# Minibinder variants against a CARDB domain-containing protein

The target is a CARDB domain-containing protein.

Target sequence: MPRTNIATTQATRSGTVLPAATAGDVTNGNSTANDGRVVLIVRNTGASSRTITFQTNVSVDGLTAPVRSETIPAGETQVFGPFSPNDYGTVLAYNVDNAELTVQALRV

Starting binder sequence: SQGALEAAKAQIEAKIVIGQAMVKHLKKEYPGNKDTEALEKALKAAMAAYEKAKDKPDFDPKFFNRIFSDLIVDLMELIMKLHKENQ

In silico complex, binder last:
Amino acid sequence: MPRTNIATTQATRSGTVLPAATAGDVTNGNSTANDGRVVLIVRNTGASSRTITFQTNVSVDGLTAPVRSETIPAGETQVFGPFSPNDYGTVLAYNVDNAELTVQALRV
Amino acid sequence: SQGALEAAKAQIEAKIVIGQAMVKHLKKEYPGNKDTEALEKALKAAMAAYEKAKDKPDFDPKFFNRIFSDLIVDLMELIMKLHKENQ
């Protein structure tokens, strides 16, 4: 099953409507096109700490690339990125542990 | 209309939340940066102006939507700049 894609919205100075936040896909994971100018705005809408995990391209002795995990306290909104394509690929792949984590993907 | 006005305020307020998160991110990753402090001051000033204006009959949602959109872009560009400088 392919990851659920969350498209970027170009941030503009003109007052363009921001994208609706998308609940993370616990089952399939998420992906976002990544040219190195992308940030994710991740909000924890729940009452418990939740974790988002990013896949990386960093190899350790030719073994499985490590993941980057970030815990977001209840009610917090955090910014992640930008994501170097060398370290994260041209398709940013990430997983939420609960759909209470919502995502907005912005490109500069 | 009341519904259109509330939708406009919700858009502005979402941008405020995003701007606040960007300032918090910048302070965590690049503490003591003077450009972050300047943008935080600008964001707080715009927020104060919005709070004074939002319930007045001459409230201009397009003006505030533009102001917070400009601030978000400034914050994103600073994040990109500092990330590049610290690679």

All structures here are predicted, and the binding outcomes are computed from them rather than measured.

## 1. Gln11 to Met

Changing binder Gln11 to Met, in helix 1, is predicted to destabilize the complex greatly, so the starting design remains the incumbent. Glutamine rests against target Val17 and hydrogen-bonds to the backbone of target Leu18. The mutant cannot be placed reliably on the target, perhaps because methionine has similar reach but no amide to make that bond.

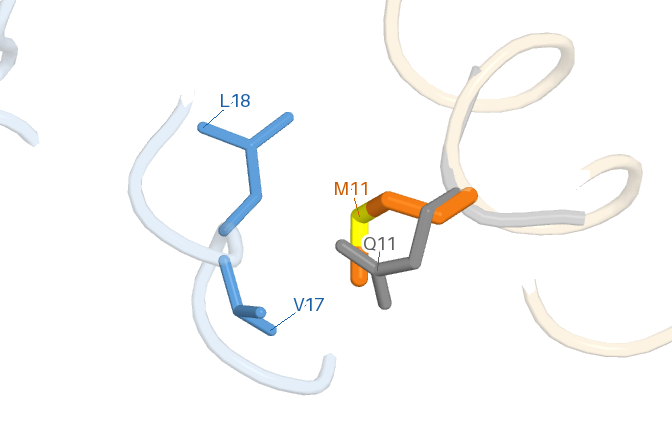
Binder Gln11 to Met, overlaid on the incumbent's pose, with the old side chain gray, the new one orange, and target Val17 and Leu18 blue. Each close-up shows one of several predicted models, with close polar atoms joined by dashes; the description keeps to bonds found in a majority of the models.

## 2. Gln11 to Ile

With Gln11 to Ile, the binder is predicted to bind far worse, and the substitution is dropped. No dependable arrangement of the complex emerges. Isoleucine differs from methionine in shape but is also nonpolar, which suggests that hydrophobic contact cannot replace the bond to the target's Leu18 backbone.

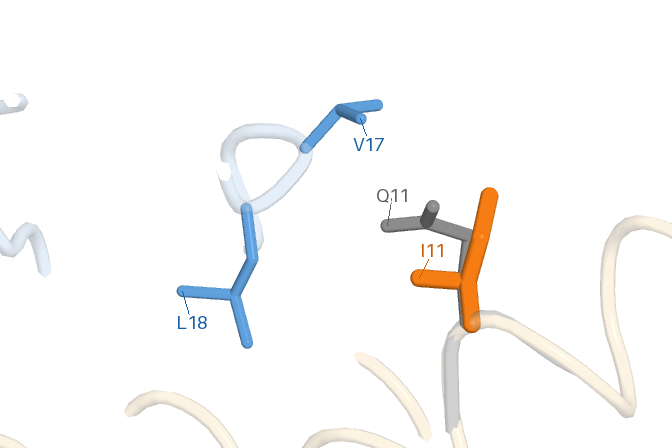
Binder Gln11 to Ile, overlaid on the incumbent's pose beside target Val17 and Leu18.

## 3. Val73 to Glu

The calculation strongly disfavors binder Val73 to Glu, in helix 3, and the incumbent stays. Valine lies against target Ala11, Thr12 and Arg13, while the mutant's position is uncertain. Although glutamate could in principle pair with arginine, this close-fitting spot probably leaves a carboxylate too little room or water.

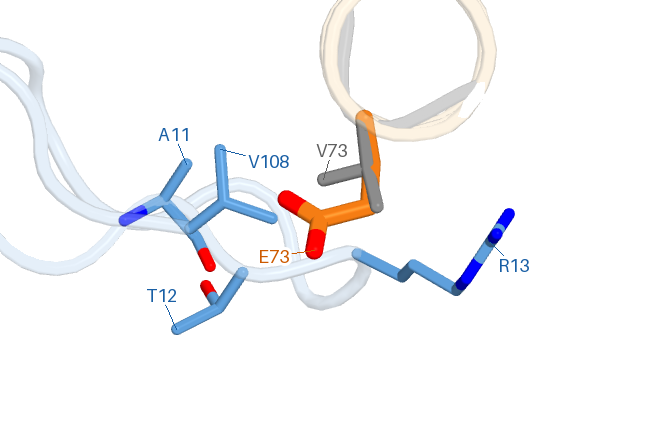
Binder Val73 to Glu, superimposed on the incumbent's pose with target Ala11, Thr12, Arg13 and Val108.

## 4. Met76 to Trp

Binder Met76 to Trp is expected to reduce affinity sharply and is not kept. This helix 3 methionine meets a nonpolar patch formed by target Ala11, Leu106 and Val108. The mutant has no trustworthy placement, plausibly because a rigid indole cannot fit where a flexible chain does.

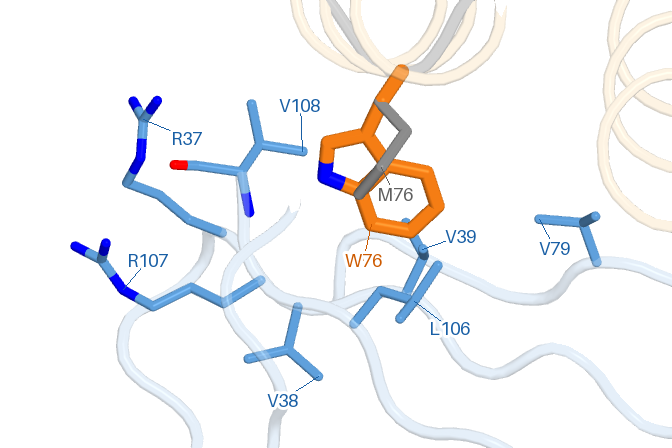
Binder Met76 to Trp, overlaid on the incumbent's pose among target residues including Val39, Leu106 and Val108.

## 5. Asp70 to His

Predicted binding is about the same after binder Asp70 to His, so the incumbent keeps its helix 3 aspartate. Histidine still leans on target Arg13 but gives up the salt bridge. Binder Asn65 and Arg66 lose their hydrogen bonds to the target backbone, while binder Val17 and Ile18 gain contact with target Val79. These changes may offset each other, and binder Asp74 and Glu77 may supply enough charge around the target arginine.

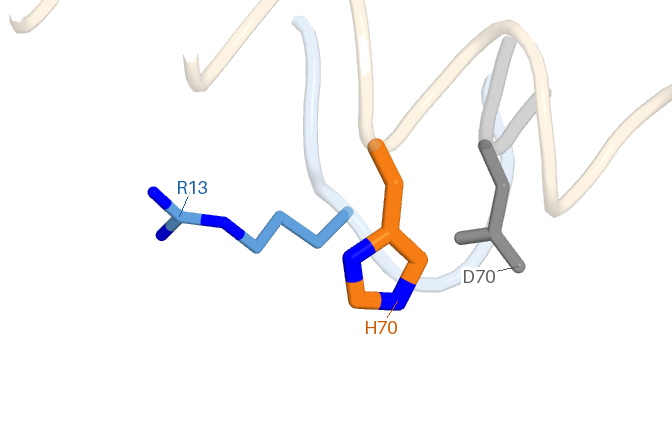
Binder Asp70 to His next to target Arg13.

## 6. Asn65 to Lys

The mutant carrying binder Asn65 to Lys is predicted to bind much worse and is set aside. From helix 3, asparagine touches target Gly15 and hydrogen-bonds to its backbone. With lysine, the binding geometry is unresolved. One possible cause is the added positive charge near the target loop that carries Arg13.

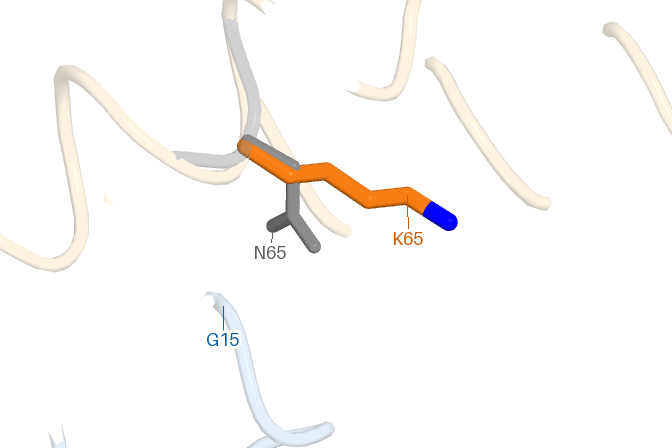
Binder Asn65 to Lys, superimposed on the incumbent's pose near target Gly15.

## 7. Asn65 to Gln

Binder Asn65 to Gln is expected to enhance affinity greatly, and this mutant becomes the incumbent. Glutamine only grazes target Gly15, without the backbone hydrogen bond, and binder Arg66 lets go of target Arg13 and Ser14. Helix 1 gains contacts: binder Val17 meets target Thr77, binder Ile18 meets target Leu18, and binder His25 bonds to the backbone of target Gly81.

The benefit may come from a reseating that engages helix 1 more fully. Since the Gly15 bond is dispensable here, its loss alone is unlikely to explain the lysine result.

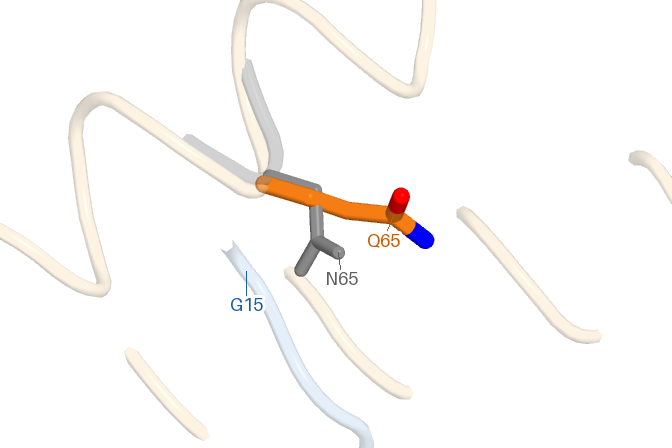
Binder Asn65 to Gln beside target Gly15.

## 8. Val73 to Asn

A large destabilization of the complex is predicted for binder Val73 to Asn, leaving the Gln65 incumbent in place. The mutant yields no reliable interface. Asparagine is uncharged and close to valine in size, so the result suggests that the surface at target Ala11, Thr12 and Arg13 needs a nonpolar partner.

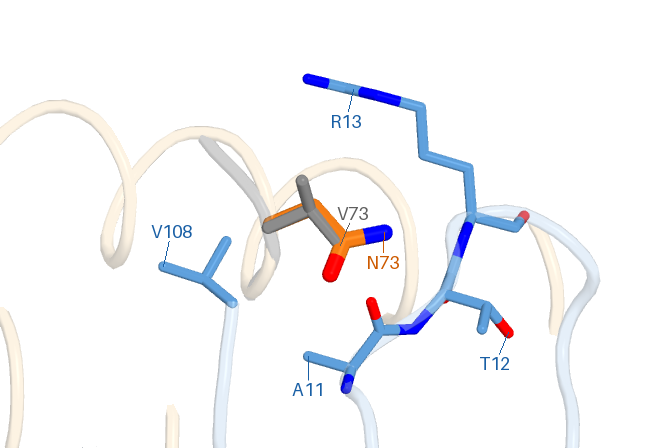
Binder Val73 to Asn, overlaid on the incumbent's pose with target Ala11, Thr12, Arg13 and Val108.

## 9. Val17 to His

Binder Val17 to His, in helix 1, leaves expected affinity essentially unchanged and is not carried forward. Histidine keeps valine's contact with target Thr77 and adds a hydrogen bond to it. However, the bonds from binder His25 to target Gly81 and from binder His83 to target Ser84 disappear, which may cancel the local gain.

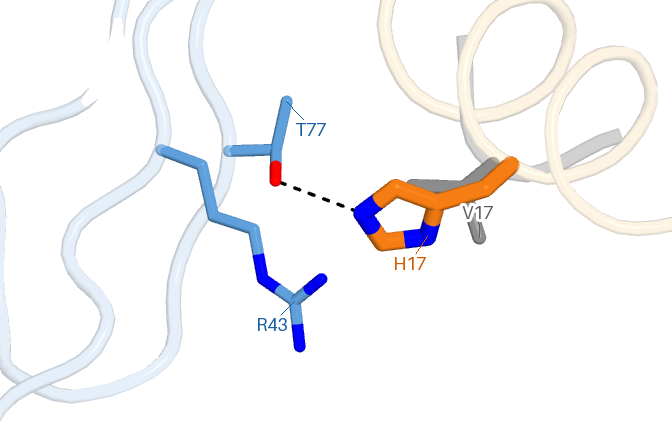
Binder Val17 to His with target Arg43 and Thr77.

## 10. Lys15 to Met

After Lys15 to Met, the binder is predicted to bind worse, so lysine stays in helix 1. It hydrogen-bonds to the backbone of target Thr16 and lies along target Leu18, whereas methionine merely brushes Thr16. Nearby contacts shift too: binder Val17 and Ala21 leave target Thr77, and binder His25 loses its bond to target Val79. New contacts with target Leu18, Val79 and Pro82 apparently do not make up for these losses.

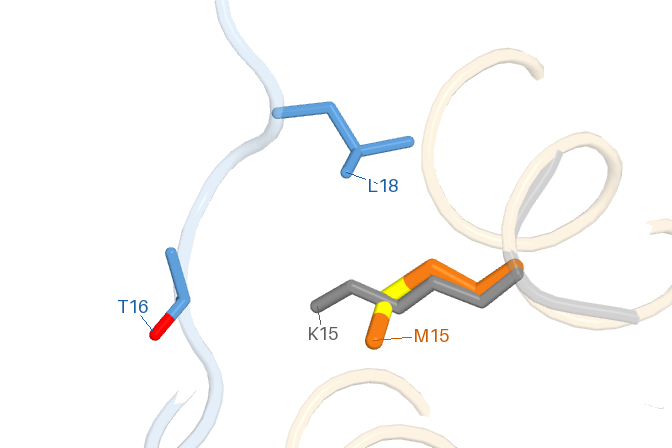
Binder Lys15 to Met near target Thr16 and Leu18, with the old binder overlaid on the new pose.

## 11. His83 to Phe

Binder His83 to Phe is heavily disfavored by the calculation and is discarded. In the incumbent, this helix 3 histidine sits against target Pro82 and hydrogen-bonds to target Ser84. The mutant cannot be positioned with confidence. Phenylalanine lacks the ring nitrogens, but the Ser84 bond also vanishes in mutant 9 at little cost, so the larger, less polar ring may itself be the problem.

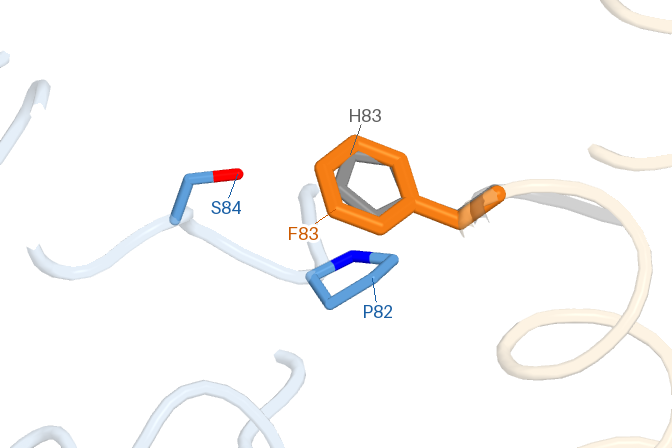
Binder His83 to Phe, superimposed on the incumbent's pose beside target Pro82 and Ser84.

## 12. Met80 to Glu

Affinity is expected to fall steeply with binder Met80 to Glu, and the incumbent stands. Methionine reaches from helix 3 to target Arg37, Pro82 and Val108, while the mutant has no well-defined binding mode. Despite the arginine, this site seems to reward nonpolar packing, and a charge beside proline and valine is probably costly.

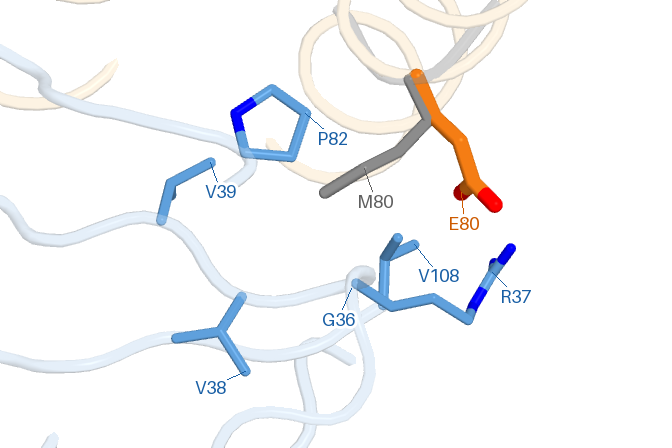
Binder Met80 to Glu, overlaid on the incumbent's pose among target residues including Arg37, Pro82 and Val108.

## 13. Gln87 to Arg

The calculation is roughly indifferent to binder Gln87 to Arg, so glutamine is retained. Located in the loop at the binder's C terminus, it hydrogen-bonds to target Ser84, whereas arginine makes no lasting contact. A bond from an exposed chain end probably contributes little.

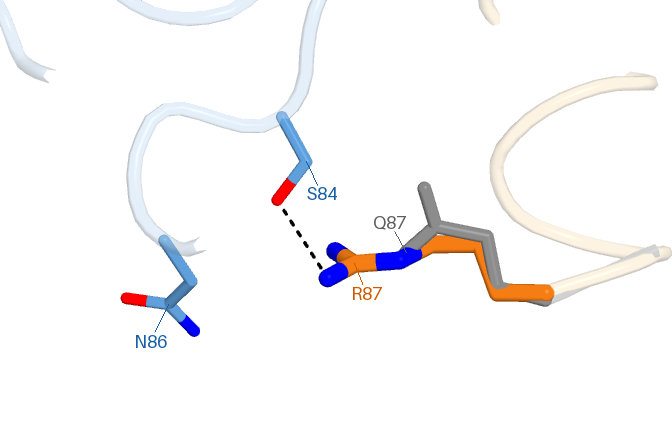
Binder Gln87 to Arg with target Ser84 and Asn86.

## 14. Met76 to Glu

Binder Met76 to Glu is predicted to destabilize the complex severely and is rejected. In the current incumbent, methionine nestles against target Val39, Leu106, Arg107 and Val108. The mutant's placement is unreliable, probably because a charge suits this largely hydrophobic patch poorly. Together with the tryptophan result, this suggests that both shape and nonpolar character matter.

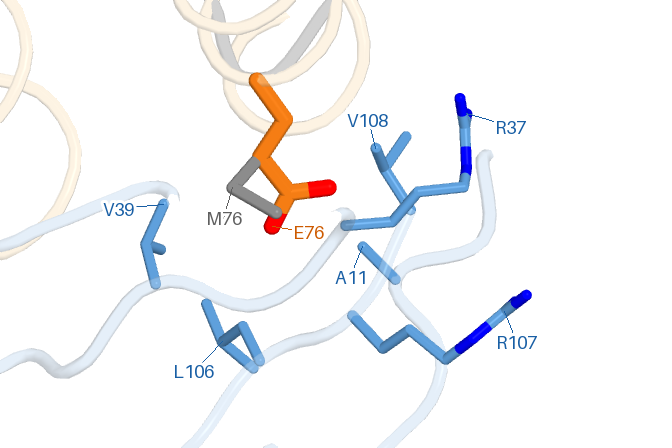
Binder Met76 to Glu, superimposed on the incumbent's pose among target residues including Val39, Leu106, Arg107 and Val108.

## 15. Val73 to Ile

The binder with Val73 to Ile is predicted to bind far worse, and valine stays. Isoleucine still contacts target Ala11, Thr12 and Arg13. The losses are elsewhere: binder Met76 parts from target Val39 and Arg107, and binder His25 loses its bond to target Gly81. One extra carbon may prop the binder away from the target, which would make this position sensitive to size as well as polarity.

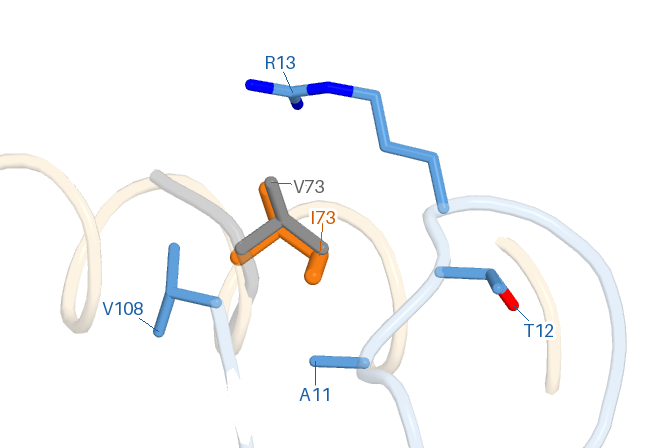
Binder Val73 to Ile with target Ala11, Thr12, Arg13 and Val108.

## 16. Glu77 to Trp

Binder Glu77 to Trp, in helix 3, is expected to reduce affinity greatly and is not adopted. Glutamate forms a salt bridge with target Arg13, and the mutant has no convincing bound arrangement. The lost charge, the added bulk or both could be responsible.

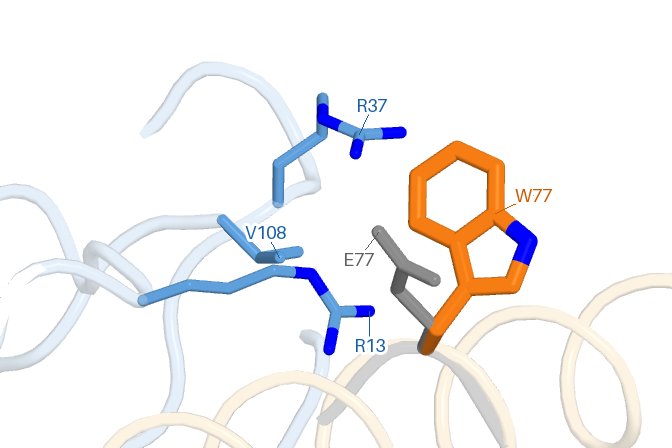
Binder Glu77 to Trp, overlaid on the incumbent's pose near target Arg13, Arg37 and Val108.

## 17. His25 to Lys

The calculation favors binder His25 to Lys, which joins Gln65 in the new incumbent. This helix 1 lysine keeps the contact with target Val79 and the hydrogen bond to the backbone of target Gly81, but drops the bond to the Val79 backbone. Binder Gln11, Met22 and Ser69 gain contacts with target Leu18, Val79 and Gly15, respectively, while binder His83 and Gln87 lose their bonds to target Ser84. The flexible side chain may let both helices settle more closely, outweighing the lost bonds.

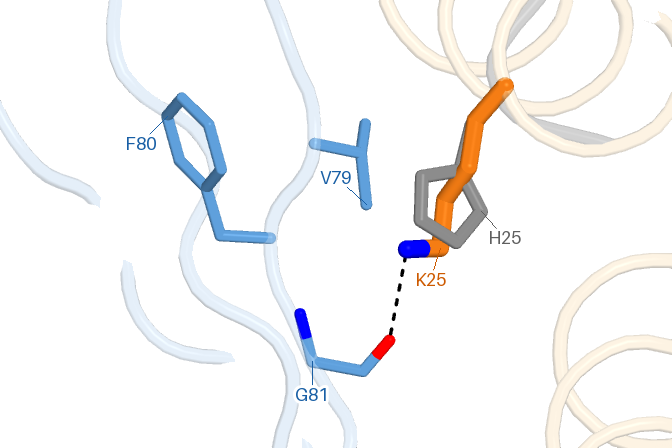
Binder His25 to Lys beside target Val79, Phe80 and Gly81.

## 18. Ile72 to Leu

Binder Ile72 to Leu makes little difference to predicted binding, and the incumbent is unchanged. The helix 3 isoleucine only skims target Ala11 and Leu106, and leucine has no persistent target contact. Binder Met76 also loses touch with target Val39. Position 72 appears peripheral enough to tolerate this change in branching.

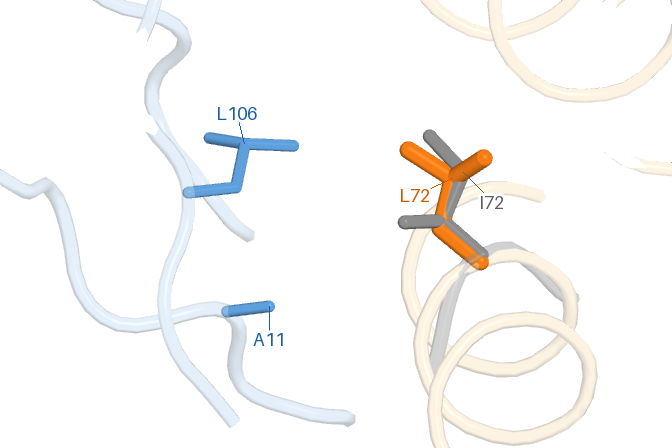
Binder Ile72 to Leu with target Ala11 and Leu106.

## The final design and what the predictions favor

The best design overall is mutant 17, which carries Asn65 to Gln and His25 to Lys. It is predicted to bind far better than the starting design, and its interface is modelled with confidence.

Final binder sequence: SQGALEAAKAQIEAKIVIGQAMVKKLKKEYPGNKDTEALEKALKAAMAAYEKAKDKPDFDPKFFQRIFSDLIVDLMELIMKLHKENQ

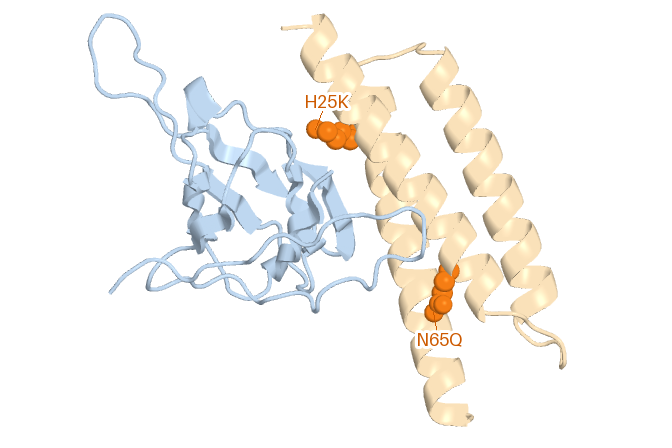
The whole final complex, with the target pale blue, the binder pale orange and the side chains that differ from the start as orange spheres.

On binder helix 1, the predictions favor long polar side chains that reach the target's backbone: Gln11 to target Leu18, Lys15 to target Thr16, and Lys25 to target Gly81. Between them, binder Val17, Ile18, Ala21 and Met22 cover target Leu18, Ile41, Thr77 and Val79, while binder Lys24 pairs with target Glu76.

On helix 3, they favor closely fitted nonpolar residues: a small valine at 73 against target Ala11 through Arg13, and flexible methionines at 76 and 80 around target Val108. Acidic binder residues at 70, 74 and 77 surround target Arg13, although 70 tolerates histidine and 74 is untested. Binder position 65 does best with glutamine, and 83 prefers histidine to phenylalanine.

The predictions argue against nonpolar replacements at binder positions 11 and 15, lysine at 65, glutamate at 73, 76 or 80, asparagine at 73, and bulkier residues at 73, 76 or 77. The substitutions tried at 17, 72 and 87 matter little. Both favored substitutions give up a local hydrogen bond while contacts form elsewhere, so the predictions appear to reward the fit of the whole interface.